# Mutational analysis of an antibody Fv against aspartate 1-decarboxylase

Target, aspartate 1-decarboxylase from the TACK group: MPIVLRAKIHGAVVTRKNLEYEGSLTLGEDLLEASGIWPYERVEVYNINNGARFSTYVIKGEPGAVELNGAAARLGEVGDRLIIAAYECVSAPIKPRIVLVRDNKPYKVL

Starting Fv, with heavy (HC) and light (LC) chains each numbered sequentially: VH: EVKLEESGGGLVQPGGSMKLSCVASGFTDHNADINWVRQSPEKGLEWVAEIFTFSRTVVTYYAESVKGRFTISSDKSKRSVYLQMNNLRAEDTGIYFCSLFVGYFDYWGQGTLVTVSS VL: QAVVTQESALTTSPGETVTLTCRSSTGAVTDEGLINWVQEKPDHLFTGLIGGMFERLPGVPARFSGSLIGDKAALTITGAQTDDEAIYFCALFSESDYVFGGGTKLTVL

Predicted starting complex, target first:
Amino acid sequence: MPIVLRAKIHGAVVTRKNLEYEGSLTLGEDLLEASGIWPYERVEVYNINNGARFSTYVIKGEPGAVELNGAAARLGEVGDRLIIAAYECVSAPIKPRIVLVRDNKPYKVL
Amino acid sequence: EVKLEESGGGLVQPGGSMKLSCVASGFTDHNADINWVRQSPEKGLEWVAEIFTFSRTVVTYYAESVKGRFTISSDKSKRSVYLQMNNLRAEDTGIYFCSLFVGYFDYWGQGTLVTVSS
Amino acid sequence: QAVVTQESALTTSPGETVTLTCRSSTGAVTDEGLINWVQEKPDHLFTGLIGGMFERLPGVPARFSGSLIGDKAALTITGAQTDDEAIYFCALFSESDYVFGGGTKLTVL
Repeated sequence: MPIVLRAKIHGAVVTRKNLEYEGSLTLGEDLLEASGIWPYERVEVYNINNGARFSTYVIKGEPGAVELNGAAARLGEVGDRLIIAAYECVSAPIKPRIVLVRDNKPYKVL
Repeated sequence: EVKLEESGGGLVQPGGSMKLSCVASGFTDHNADINWVRQSPEKGLEWVAEIFTFSRTVVTYYAESVKGRFTISSDKSKRSVYLQMNNLRAEDTGIYFCSLFVGYFDYWGQGTLVTVSS
Repeated sequence: QAVVTQESALTTSPGETVTLTCRSSTGAVTDEGLINWVQEKPDHLFTGLIGGMFERLPGVPARFSGSLIGDKAALTITGAQTDDEAIYFCALFSESDYVFGGGTKLTVL
């Protein structure tokens, strides 16, 4: 069965790097709510600034938080813009939920 | 049937203030993304401001050209969105539309003319 | 700030296929440019046509389609009709804002 894009957050800006933490991506709860991505869900992260691509899981943070934790902290810098994508294995086509970001808050939901 | 109606436009001198209103009807979703977009002969269409309500959260955004001068707000009981425009400049002259974004700029009002001239 | 450029005017005939384009000053338009197409008819009657993932809005005729052609966004009208005479705007999501193009006046003779 195909694995298709389920949700995407476009343009989140890294606010902090936490090398000492467990490997994860902290995202503000408002971005999780708008995108439908769950805490501990596996996501693919694409760094627009440096081209890095990696997988991790999401943990919930305060609105405005976008944090690279553990090994992920080596894959970006504060101020880098990210695309965060969640995928799903499906038996029929779905319409992905796309969240455009401004100031690390939801700007538009497609 | 979604309908949007703008009002409050008129003639104003540079440096003046004006408040626009957008009344939305036929819209029952508690999540709403209302935008102000203006049209002028010189610049065409220009996105101006947004108020996005989802769940218990309200977020506002502004184009750089109006930030600090314009304030968008809403009154849910009146199904209304407002654009307070201060320190108006000649460049702010245009027809102001409110538009409901539902994944695209689908529903538009008929516009209200704002003329900034001495 | 990104500048979005469209043809100022195009002329076509009923039944013909016409393509309008939309270019960004910041580089090639990609599917991540999240393109919108909007139609303006007299007097200032705006309606949406195509969403950012090339989806046709409810009620928009099937003759309207959105695509990428080379480094530009494109709106194609297959089998133009006289009531398609209008001004067509594209909007691109650029970094943190939607930016509108200058509009293309389509004449159908």

All structures and binding outcomes described here were computed rather than measured.

## 1. LC S94T

LC S94T, in CDR-L3, ranked better than the starting design and became the current lead. Neither serine nor threonine made steady target contact, so the effect was probably indirect. Elsewhere, LC Y98 gained a backbone hydrogen bond to target Y107 and HC F54 packed against target A34, while LC E55 lost its salt bridge to target K95.

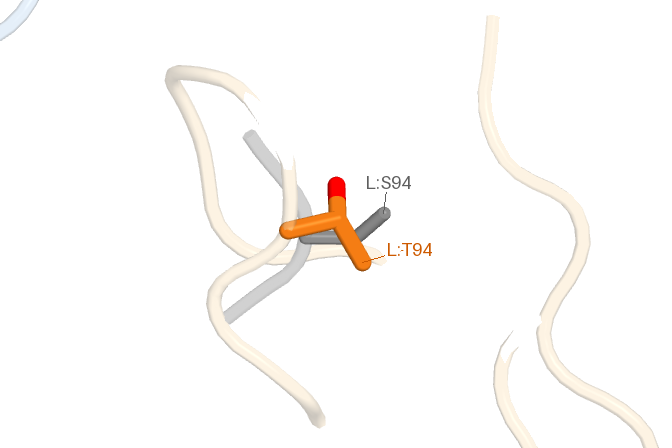
LC S94T, with the old side chain gray and the new one orange; target residues, blue in these close-ups, are too distant to appear. Only one of the repeated predictions is pictured each time, with dashes for its possible hydrogen bonds; the text counts only contacts that most of the models share.

## 2. HC N35K/LC Y98F

Predicted affinity fell sharply with HC N35K/LC Y98F. HC N35 (CDR-H1) had hydrogen-bonded to target K108, and LC Y98 (CDR-L3) had packed against target L100 and K108. The mutant could not be placed reliably. A lysine facing K108 may have been repelled, although the two mutations were not separated.

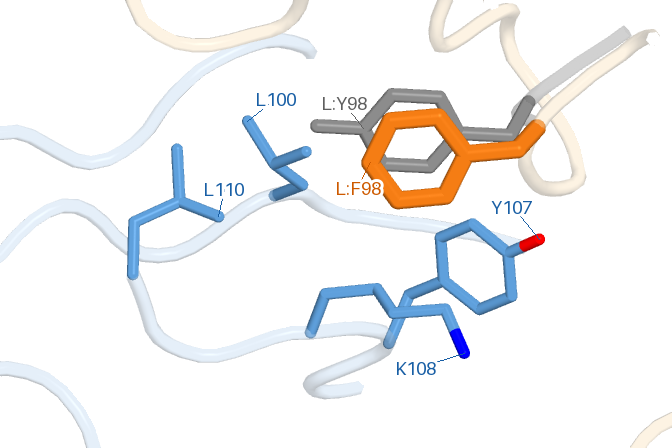
LC Y98F, laid onto the earlier pose, with target L100, Y107, K108 and L110.

## 3. HC R56K

HC R56K, in CDR-H2, ranked worse than the current lead. The arginine had no steady target contact, and the lysine only grazed target E29 and E33, so the contacts did not explain the decline.

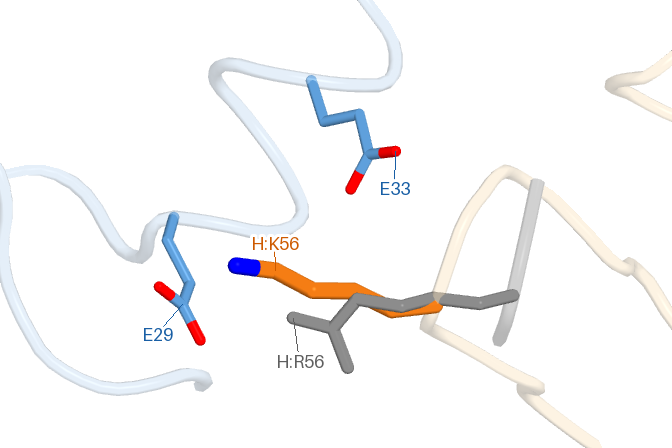
HC R56K with target E29 and E33.

## 4. HC N31Y/LC Y98D

With HC N31Y/LC Y98D the modelled interaction grew stronger, and both mutations were carried forward. In CDR-H1, a residue without steady contact became a tyrosine packed against target V109. LC D98 gave up the packing on target L100 and K108 but formed a salt bridge with target R102 and a hydrogen bond to Y107. Nearby, LC T94 gained a backbone hydrogen bond to R102, while HC N35 lost its bond to K108. Both added packing and charge pairing plausibly contributed.

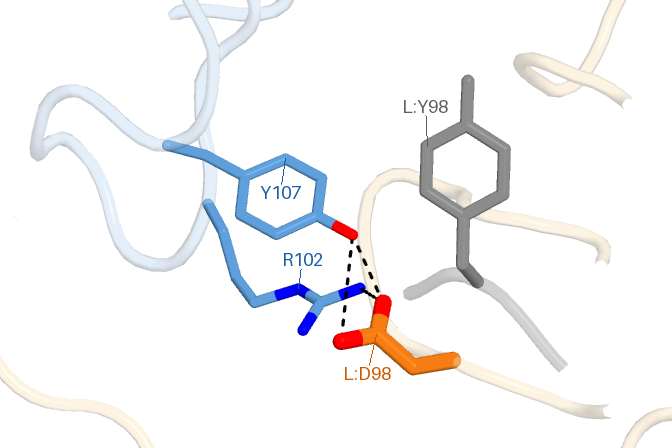
LC Y98D with target R102 and Y107, the old binder laid onto the new pose.

## 5. HC F101Q/LC S96E/LC D98W

HC F101Q/LC S96E/LC D98W ranked far worse. HC F101 (CDR-H3) had packed against target K108, LC S96 (CDR-L3) had only brushed target R102, and LC D98 had paired with that arginine. No dependable pose emerged, leaving the loss of the aromatic ring or of the aspartate as possible causes.

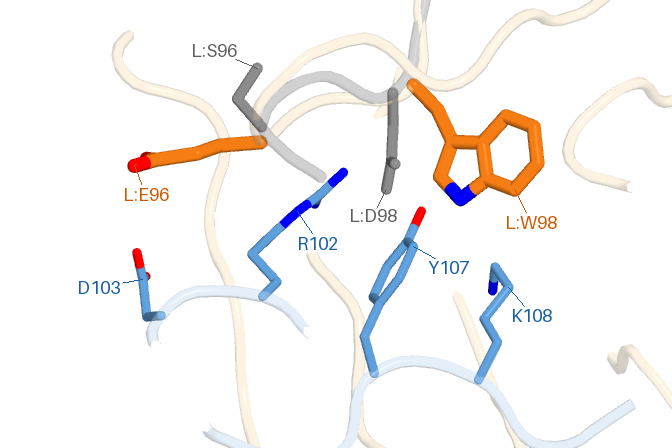
LC D98W and LC S96E, laid onto the earlier pose, with target R102, D103, Y107 and K108.

## 6. HC Y31H/F52W

HC Y31H/F52W weakened the modelled interaction. The histidine did not keep the tyrosine's packing on target V109. In CDR-H2, the tryptophan retained V109 but lost target P106, perhaps because it was too bulky. Either loss could have mattered.

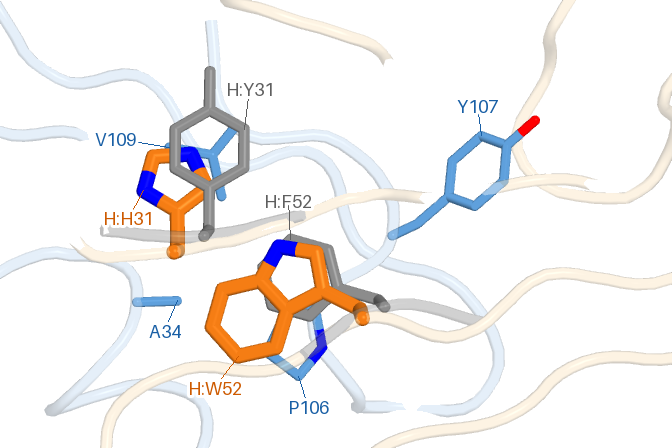
HC F52W and Y31H with target A34, P106, Y107 and V109.

## 7. HC F52L/R56K

Predicted affinity rose with HC F52L/R56K, which became the current lead. The smaller leucine kept target P106 and released V109. HC K56 exchanged the salt bridge that the arginine had by then formed with target E29 for packing and a backbone hydrogen bond at E33. Since R56K alone had ranked worse in an earlier background, its effect may depend on its neighbours, or the leucine may have supplied the gain.

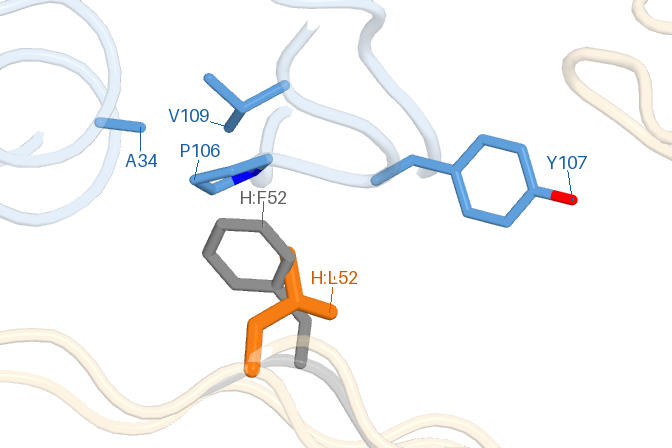
HC F52L with target A34, P106, Y107 and V109.

## 8. HC T57H/LC D97E

HC T57H/LC D97E ranked about level with the current lead and was not retained. In CDR-H2, histidine reproduced the threonine's packing on target E29 and D30 and its hydrogen bonds to E33. In CDR-L3, glutamate preserved the bond to target R102, as might be expected for one made through the backbone.

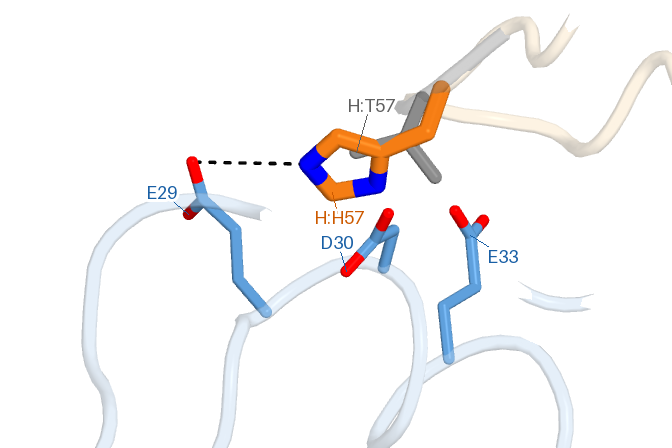
HC T57H with target E29, D30 and E33.

## 9. HC F54L/LC D97E

HC F54L/LC D97E left predicted affinity essentially unchanged, and the current lead stood. The CDR-H2 leucine still packed against target E33 and A34 but no longer reached P106 or V109, suggesting that this extra reach was dispensable. LC E97 again kept the backbone bond to target R102.

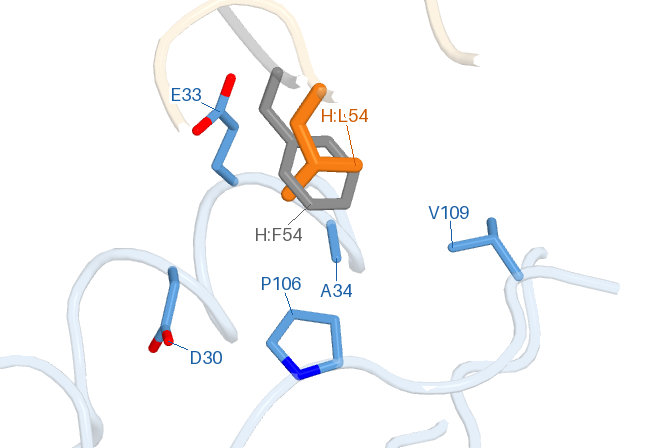
HC F54L with target D30, E33, A34, P106 and V109.

## 10. HC F54Y/S55G

The modelled interaction was much weaker for HC F54Y/S55G. Tyrosine kept the phenylalanine's contacts except target P106, while glycine lost the serine's backbone hydrogen bond to target E33. Neighbouring HC K56 and T57 also lost packing on that helix. Glycine may have loosened CDR-H2, though the added hydroxyl could also have been unfavorable.

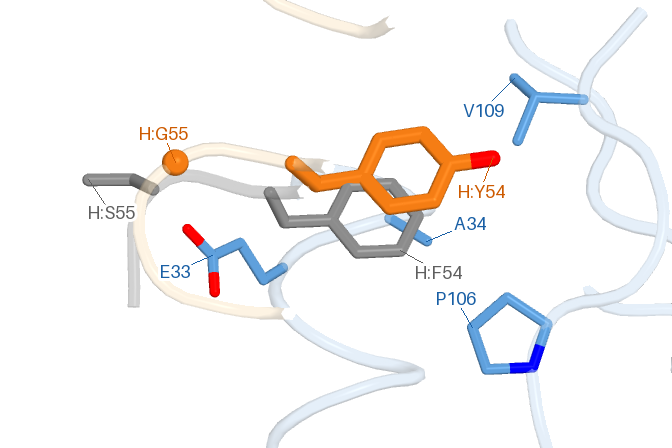
HC F54Y and S55G with target E33, A34, P106 and V109.

## 11. HC T57V/HC G103E/LC D98R

HC T57V/HC G103E/LC D98R ranked far below the current lead. Valine, lacking a hydroxyl, lost the hydrogen bonds to target E33 and packed only on D30. LC R98 forfeited the salt bridge with target R102 and brought positive charge near K108. These changes probably outweighed a new salt bridge between HC E103 (CDR-H3) and target K95.

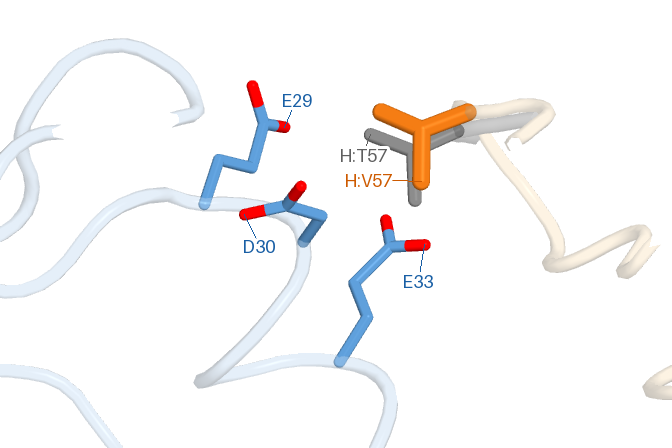
HC T57V with target E29, D30 and E33.

## 12. HC E50V

The single CDR-H2 mutation HC E50V caused a large fall in predicted affinity. Glutamate had formed a salt bridge with target K108 and packed against Y107, whereas valine scarcely reached K108. HC T57 also lost part of its hold on the target helix. The lysine appeared to need an acidic partner at this position.

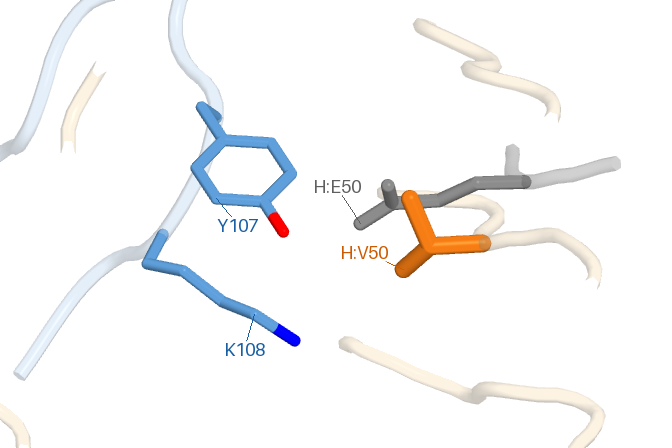
HC E50V with target Y107 and K108.

## 13. HC F101E/LC D97N/LC D98W

HC F101E/LC D97N/LC D98W greatly weakened the modelled interaction. HC E101 replaced packing on target K108 and L110 with a salt bridge to K108. LC W98 packed on that lysine instead of pairing with target R102, and LC N97 and T94 lost their backbone bonds to R102. Another acid at K108 apparently could not offset these losses.

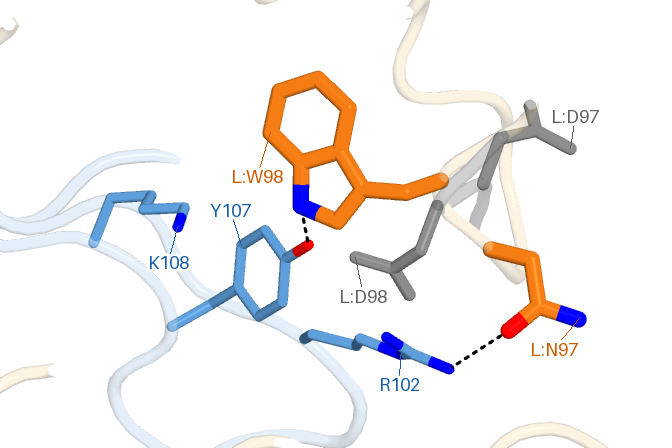
LC D98W and LC D97N with target R102, Y107 and K108.

## 14. HC G103D/LC F93Y/LC E95P

HC G103D/LC F93Y/LC E95P ranked better and became the current lead. Where glycine had only skimmed target V109 and L110, HC D103 formed a salt bridge with target K95. In CDR-L3, the ring at position 93 shifted from target Y107 to K108. LC P95 lost the glutamate's salt bridge with target R81 but kept the backbone bond to R102, and may have stiffened the loop. The individual contributions were unresolved.

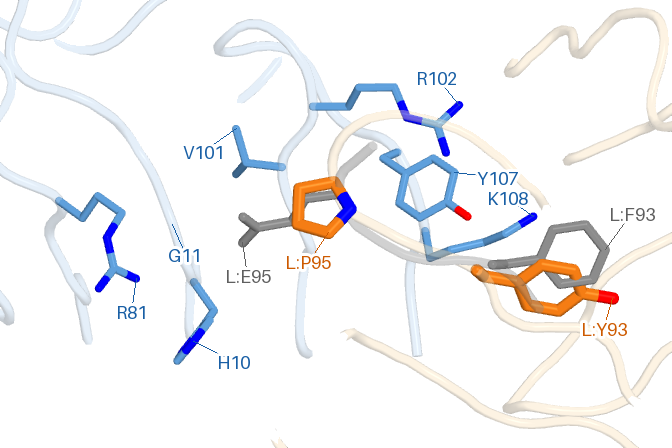
LC E95P and LC F93Y with nearby target residues, including R81, R102, Y107 and K108.

## 15. HC H30D

HC H30D, in CDR-H1, made no appreciable difference to predicted affinity and was not kept. Neither residue made steady contact with the target.

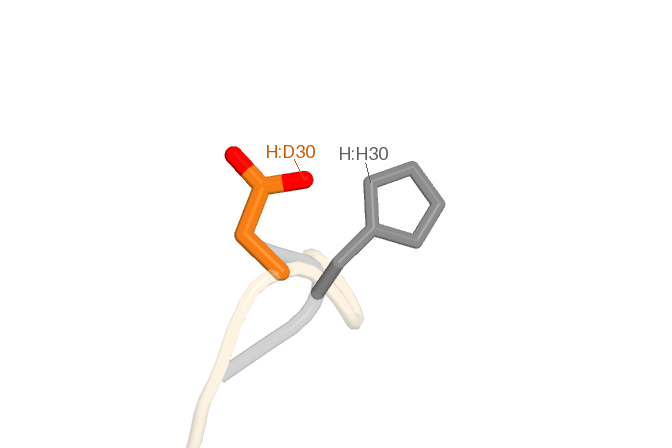
HC H30D, with no target residue close enough to be drawn.

## 16. HC F101G/HC Y104F/LC D98E

Predicted affinity dropped steeply with HC F101G/HC Y104F/LC D98E. Glycine removed the packing on target K108 and L110, although HC F104 (CDR-H3) kept L110 and added K108. The longer LC E98 paired with K108 instead of target R102, and LC T94 and D97 lost their backbone bonds to R102. Charge alone thus seemed insufficient to preserve the aspartate's role.

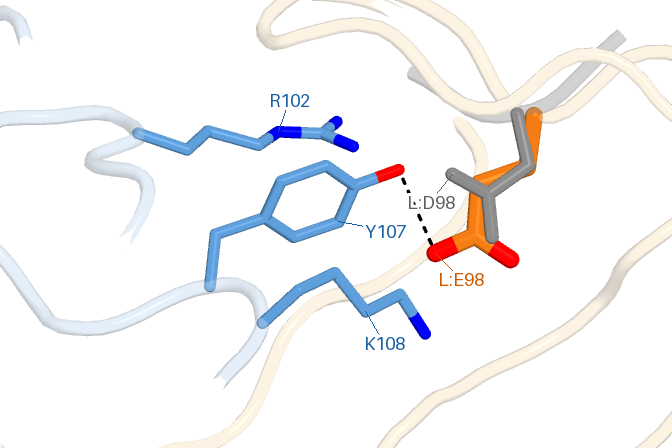
LC D98E with target R102, Y107 and K108.

## What the predictions favor against this target

The best design was mutant 14, which ranked far above the starting Fv and had a confidently predicted interface. It carried HC N31Y/F52L/R56K/G103D and LC F93Y/S94T/E95P/Y98D.

Final sequence: VH: EVKLEESGGGLVQPGGSMKLSCVASGFTDHYADINWVRQSPEKGLEWVAEILTFSKTVVTYYAESVKGRFTISSDKSKRSVYLQMNNLRAEDTGIYFCSLFVDYFDYWGQGTLVTVSS VL: QAVVTQESALTTSPGETVTLTCRSSTGAVTDEGLINWVQEKPDHLFTGLIGGMFERLPGVPARFSGSLIGDKAALTITGAQTDDEAIYFCALYTPSDDVFGGGTKLTVL

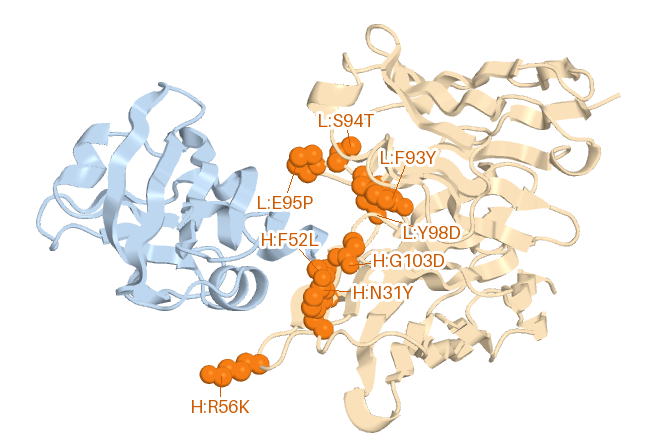
The final complex, with the target pale blue, the binder pale orange and side chains that differ from the start as orange spheres.

The predictions favored acids matched to particular basic residues on the target: HC E50, alongside D33, for K108; LC D98 for R102, supported by the CDR-L3 backbone; and HC D103 for K95. Only HC E50 was tested in isolation.

Along the target's C-terminal strand they favored aromatic or aliphatic packing, with HC Y31 on V109, HC L52 on Y107, and HC F101 and Y104 on L110. Framework HC Y61, never varied, both packed on this strand and hydrogen-bonded to its backbone. At the helix bearing target E33, the preferred arrangement had a hydrophobic residue (F or L) at HC 54, serine at HC 55 and a hydrogen-bonding side chain (T or H) at HC 57.

The clearest change to avoid was removing the acid at HC 50. Combined mutants also argued against placing positive charge near target K108, replacing HC F101 or LC D98, and introducing tryptophan at HC 52, glycine at HC 55 or valine at HC 57.